# Fitting a minibinder to a bacterial DUF1330 protein

How can a binder grip a surface where oily side chains sit among charged and polar ones? This site on a bacterial DUF1330 domain-containing protein spans helix and strand, and covering it means displacing water from groups that may then need new partners. Every binding effect and structure described here is computed, not measured.

Target sequence: MTSYLIGHITVKNDKLWQEYLTGVQESLIPFKSKIILRGPLVSVLTGKHEHNLVVVIEFHDQATLDNWYTSTKYQSLIPIRDKAADLVLMTY

Starting minibinder, 89 residues: MKKLIAKKVVSELQEIKEDAESNPEESLSQLEDIIEELKRKGVGSKPAKAYIYDAILTVKIYIKHPKEYPDDAQATKKAAQEAMELLRQ

Structure prediction before any mutation:
């Protein structure tokens, strides 16, 4: 069953965010996974939403997503991530 | 004045849309110059700049990993188009 990581992001440091995302794209290669959506919030049609960027990554299944998230490569990017942005990451 | 800068950047982004796949290293250099100028001059909305950063990311990945991410040149073109549309407002 296909799984998705969804990130809602507010960038604090553009340079570090670029560095983080470059690393993320490279970390996904062994998992044959891809970012299928990214970009700025256009509008909120109803409710409240505090972030202004979105990223969606598609994985073959939840196990693949879990293996990617816990991989040494991705984990090494977390310090840069946390300096670069405030975000919520969730899986579906 | 800011309108003239935005018009210049729109023209440069149009060139990038046409050239990002065939000349991605030049396109990257142009995009980096564009974002620095927009920041320095206080031109462009936050979403417009976000699309320019997106174009920078995708063209860098295309240069480094063209076989793994062949579609990133198209992603660069799409991001450039989105930025152009916002800068025209």
């Amino acid at each position: 069953m296909t799984s998705y990581l969804i990130g809602h992001i507010t960038v604090k440091n553009d340079k570090l965010w670029q560095e983080y995302l470059t690393g993320v794209q490279e970390s996904l290669i062994p998992f044959k996974s891809k970012i299928i959506l990214r970009g700025p919030l256009v509008s909120v049609l109803t409710g409240k939403h505090e972030h202004n960027l979105v990223v969606v990554i598609e994985f073959h299944d939840q196990a693949t997503l879990d293996n990617w998230y816990t991989s040494t490569k991705y984990q090494s990017l977390i310090p840069i991530r946390d300096k670069a942005a405030d975000l919520v990451l969730m899986t579906y | 004045m800011k309108k003239l800068i935005a018009k210049k950047v729109v023209s440069e982004l149009q060139e990038i849309k046409e050239d990002a796949e065939s000349n991605p290293e030049e396109s990257l250099s142009q995009l980096e110059d564009i974002i620095e100028e927009l920041k320095r001059k206080g031109v462009g909305s936050k979403p417009a700049k976000a699309y320019i950063y997106d174009a920078i990311l995708t063209v860098k990945i295309y240069i480094k990993h063209p076989k793994e991410y062949p579609d990133d040149a198209q992603a660069t073109k799409k991001a450039a188009q989105e930025a152009m549309e916002l800068l025209r407002q």

All substitutions are in the binder. Each mutant is built from the best design so far and compared with it, and substitutions carry forward only where stated.

## Y69Q

Can glutamine stand in for this loop tyrosine?

Result: Predicted binding is greatly reduced. Y69 rests against target Q25 and I29 and hydrogen-bonds to the Q25 backbone, whereas the mutant cannot be placed reliably. Glutamine can also form hydrogen bonds, so the ring's reach and surface probably matter.

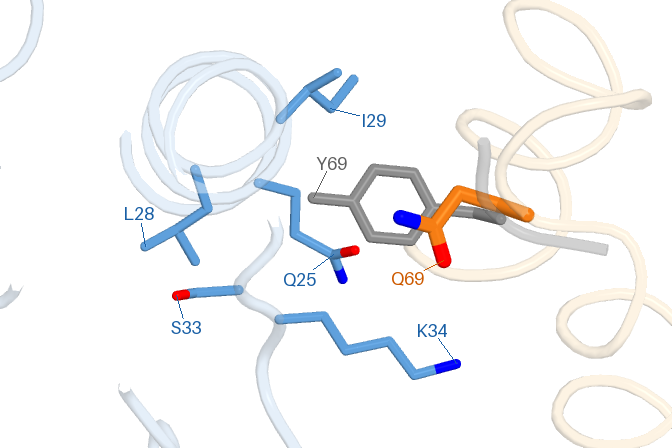
Y69Q near target Q25, L28 and I29, with the old side chain gray, the new one orange and target residues blue. Each close-up shows one of several predicted models, with close polar atoms joined by dashes; a bond that most other predictions lack is treated as absent in the text.

## K46F

What happens when a lysine in helix 3 becomes phenylalanine?

Result: The mutant far outperforms the start in silico, and K46F carries forward. Lysine only grazes target N52, while phenylalanine settles against N52 and L53, plausibly burying nonpolar surface. Binder A50 also gains contact with target P40, and binder D72 hydrogen-bonds to target Q25.

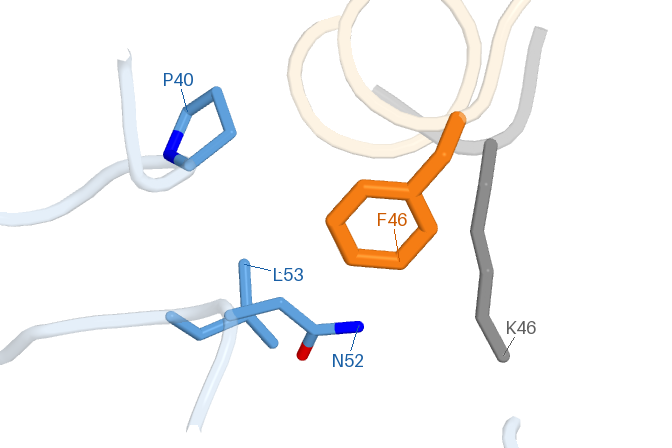
K46F beside target P40, N52 and L53.

## A50L+I56L+H65A

How do two leucines in helix 3 and a loop alanine fare?

Result: Predicted binding is sharply reduced. Beforehand, A50 touches target P40, I56 brushes target Q18, and H65 contacts target E26 and I29, hydrogen-bonding to E26. The mutant has no dependable modelled arrangement, and no single substitution can be blamed.

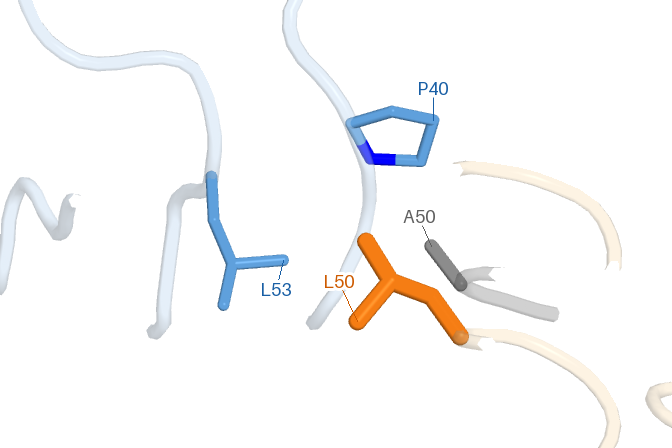
A50L with target P40 and L53.

## E68Y

Does tyrosine suit this loop position better than glutamate?

Result: This mutant underperforms in silico. Both side chains lie against target I29, so the contacts leave the decline unexplained.

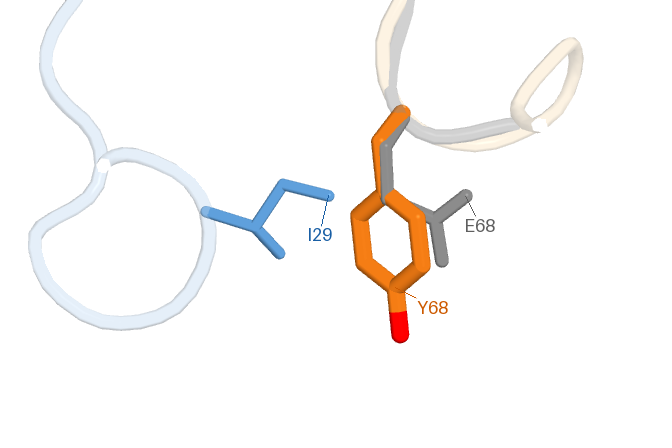
E68Y next to target I29.

## K39D+P47N+E68S

What does a charge reversal in helix 2 do alongside two neutral polar replacements?

Result: Together they reduce predicted binding. K39D removes a salt bridge to target D14, a plausible cost, though not isolated here. N47 retains proline's contact with target P40 and adds a hydrogen bond to the target L41 backbone, while S68 still meets target I29.

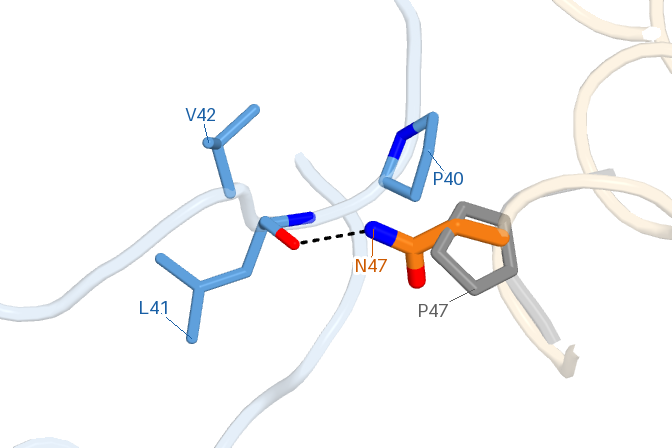
P47N near target P40, L41 and V42.

## Y53E

Can glutamate take over from this tyrosine in helix 3?

Result: The mutant underperforms by a wide margin in silico. Y53 lies against target D14 and Q18 and hydrogen-bonds to both. Glutamate bonds to Q18 but brings negative charge close to D14, probably causing repulsion. Binder D72 also loses its bond to target Q25.

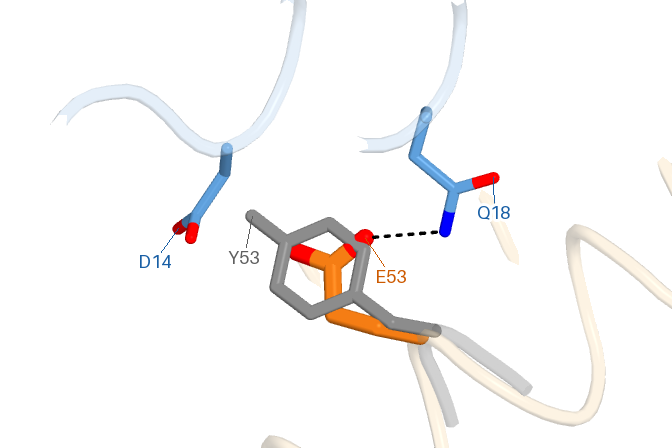
Y53E with target D14 and Q18.

## A50W+L57E+E68V

What if helix 3 gains bulk and charge while the loop gains valine?

Result: Predicted binding is much reduced. W50 extends beyond target P40 to R38, G39 and L53, and V68 keeps contact with target I29. E57 still touches target L21 but trades leucine's contacts with T22 and R38 for a hydrogen bond to Q25. Binder Y53, D54 and D72 also lose interactions. Burying a charge or crowding by tryptophan could be responsible.

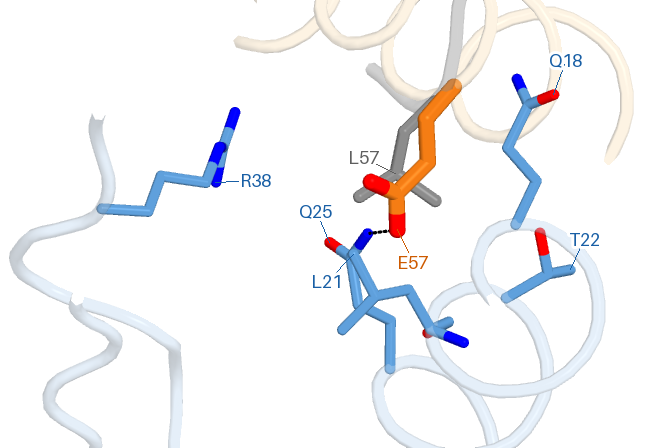
L57E among target L21, T22, Q25 and R38.

## D54N+I61M+E68Y

How do asparagine and methionine in helix 3 combine with a loop tyrosine?

Result: Predicted binding is improved, and all three substitutions join K46F in the best design so far. N54 stays against target R38, exchanging a salt bridge for a hydrogen bond to its backbone. M61 keeps the contacts with target T22 and Q25, and Y68 with target I29. Binder L57 shifts from target T22 to Q25, while hydrogen bonds from binder D72 and the Y53 backbone disappear.

Since E68Y alone underperforms, the gain may come from the other substitutions or from the combination. A neutral amide costs less to remove from water than a carboxylate, but neither N54 nor M61 can be credited alone.

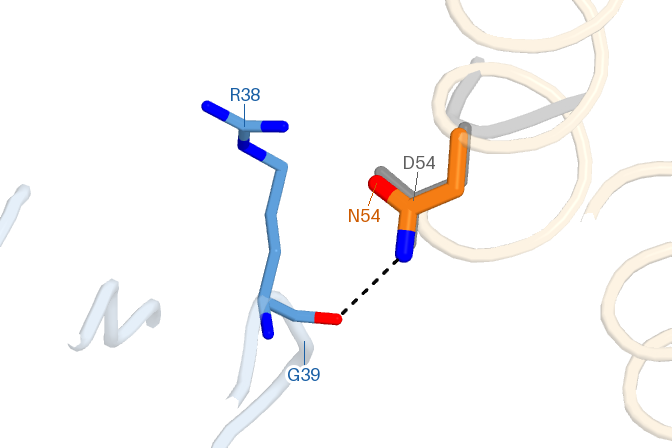
D54N beside target R38 and G39.

## M61Q

Will a polar side chain of similar length serve at position 61?

Result: In silico, the mutant falls far below the best design so far. Glutamine hydrogen-bonds to target Q25 but gives up methionine's contact with T22, and binder Y69 no longer rests against Q25. Nonpolar coverage seems more valuable here than the added bond.

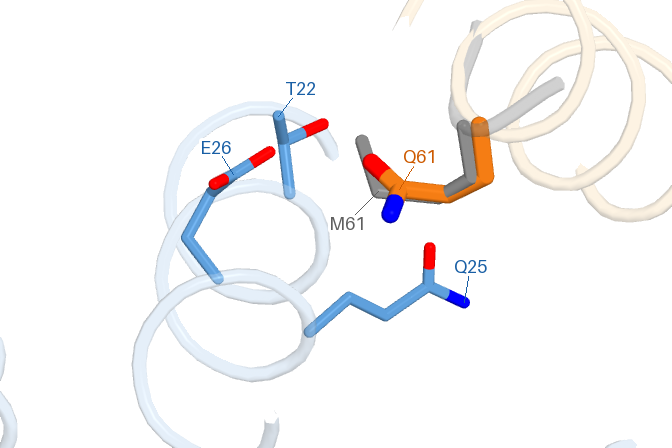
M61Q near target T22, Q25 and E26.

## L57M

Are leucine and methionine interchangeable midway along helix 3?

Result: The swap reduces predicted binding. Leucine touches target L21, Q25 and R38, whereas methionine touches Q18 and L21. Binder N54 loses its bond to the target R38 backbone, which may outweigh new contacts elsewhere with target E26 and K34.

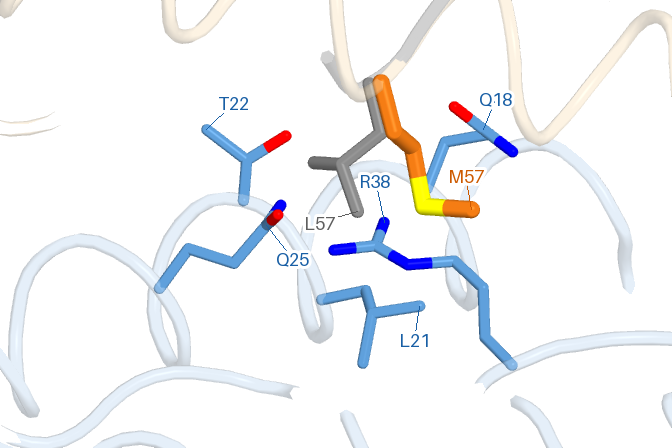
L57M among target Q18, L21, Q25 and R38.

## P47K

What follows when lysine replaces the proline early in helix 3?

Result: Predicted binding is strongly reduced. Either residue touches target P40, and other positions even gain interactions, so the contacts offer no explanation. Proline's rigidity may help shape this end of the helix.

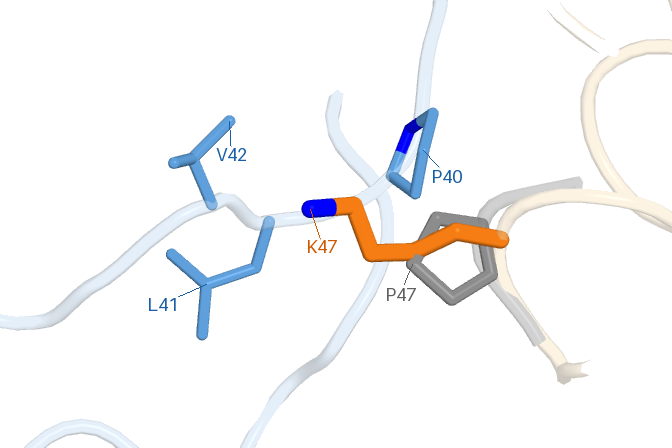
P47K alongside target P40, L41 and V42.

## Y53R+N54E+H65K

What comes of placing opposite charges near target D14, R38 and E26?

Result: The mutant underperforms severely in silico. Y53, N54 and H65 hydrogen-bond to target D14, the R38 backbone and E26, respectively, and their replacement leaves no trustworthy model of the complex. Charge matching apparently cannot replace their combined fit.

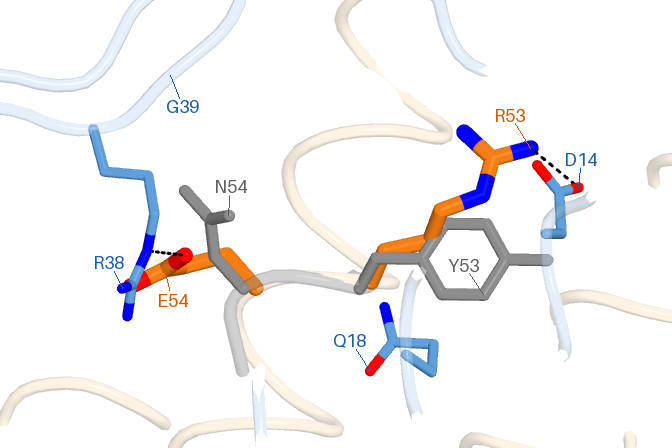
Y53R+N54E with target D14, Q18, R38 and G39.

## P47D+A50M+L57M

How does helix 3 respond to an aspartate and two methionines?

Result: Predicted binding drops steeply. D47 still touches target P40, M50 moves from P40 to target L53, and M57 keeps leucine's partners while adding target T22. Despite gains elsewhere, binder H65 stops resting against target E26, and binder N54 loses its bond to the target R38 backbone. That bond also disappears with L57M alone, suggesting a shared cost, though the other substitutions may contribute.

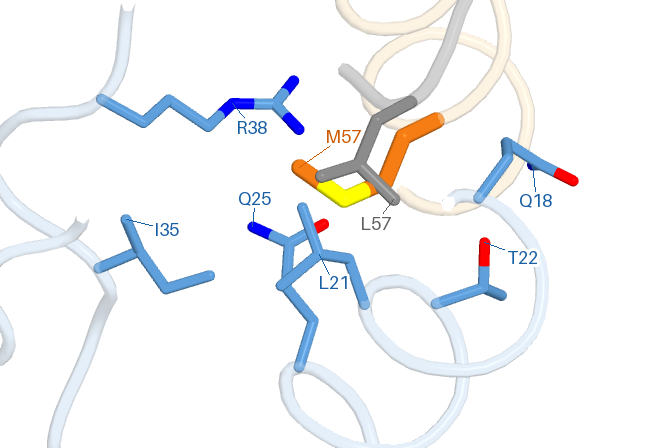
L57M near target L21, T22, Q25 and R38.

## K64Y

What is the effect of tyrosine in place of the lysine ending helix 3?

Result: Predicted binding is essentially unchanged, and K64 stays. The salt bridge to target E26 disappears and tyrosine finds no lasting partner, suggesting that this ion pair contributes little.

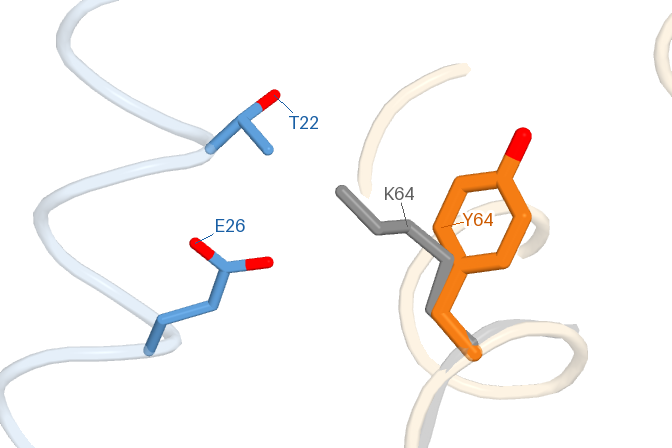
K64Y beside target T22 and E26.

## K39H+F46V+P47L

What do histidine in helix 2 and two branched side chains in helix 3 bring?

Result: They greatly reduce predicted binding. Beforehand, K39 pairs with target D14, F46 covers target P40, N52 and L53, and P47 touches P40. The mutant's placement is uncertain. Valine may be too short to replace the ring, but its effect is not isolated.

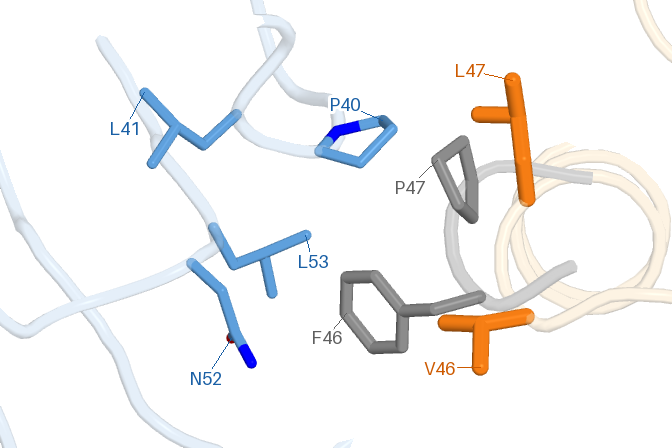
F46V+P47L near target P40, N52 and L53.

## Y51R

Can arginine fill this tyrosine's place in helix 3?

Result: The mutant heavily underperforms in silico. Both residues contact target P40, but binder N54 switches its hydrogen bond from the target R38 backbone to the side chain. Binder L57 and Y69 lose their packing against target Q25, while contacts form with target Q18 and E26. The ring may help set the position of the whole helix.

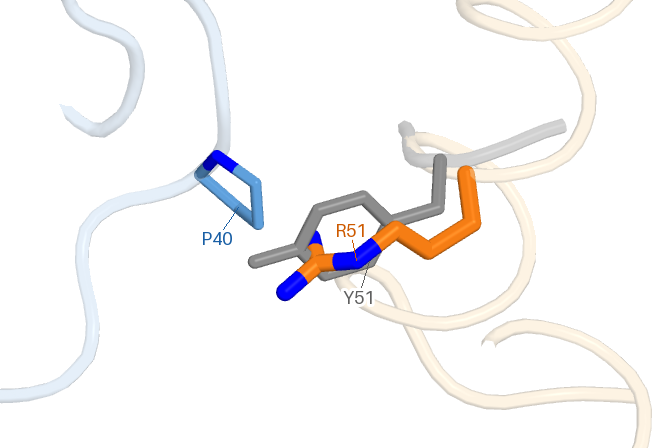
Y51R next to target P40.

## The final design: K46F+D54N+I61M+E68Y

The best design overall far outperforms the start in silico, and its interface is predicted with confidence.

Final sequence: MKKLIAKKVVSELQEIKEDAESNPEESLSQLEDIIEELKRKGVGSFPAKAYIYNAILTVKMYIKHPKYYPDDAQATKKAAQEAMELLRQ

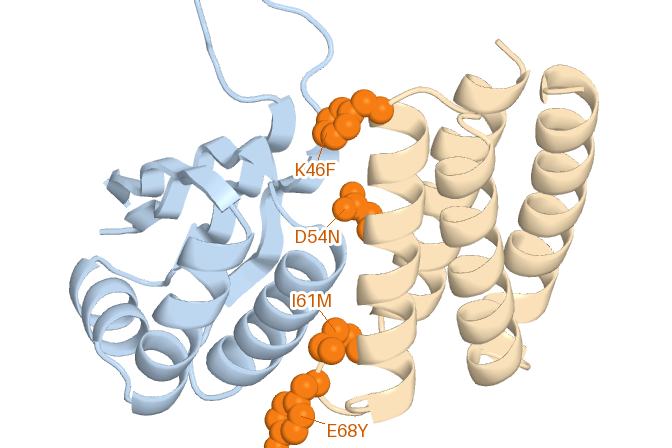
The final complex, with the target pale blue, the binder pale orange and side chains that differ from the start as orange spheres.

## What this target wants from a binder

At the target's strands, the predictions favor rings and compact nonpolar groups. Binder F46, the clearest single gain, covers target P40, N52 and L53, while binder P47, A50 and Y51 gather around P40.

Along the target's helical face, they favor leucine at binder position 57, a nonpolar side chain such as methionine at 61, and tyrosines that both pack and hydrogen-bond at 53 and 69. Binder N54 bonding to the target R38 backbone, H65 at target E26 and K39 at target D14 belong to the favored design, though none is tested alone. The binder's K64 salt bridge appears dispensable, and Y68 shows no benefit on its own.

The predictions disfavor negative charge beside target D14, polar replacements in the nonpolar middle of helix 3, and trading well-seated rings for flexible polar or charged side chains.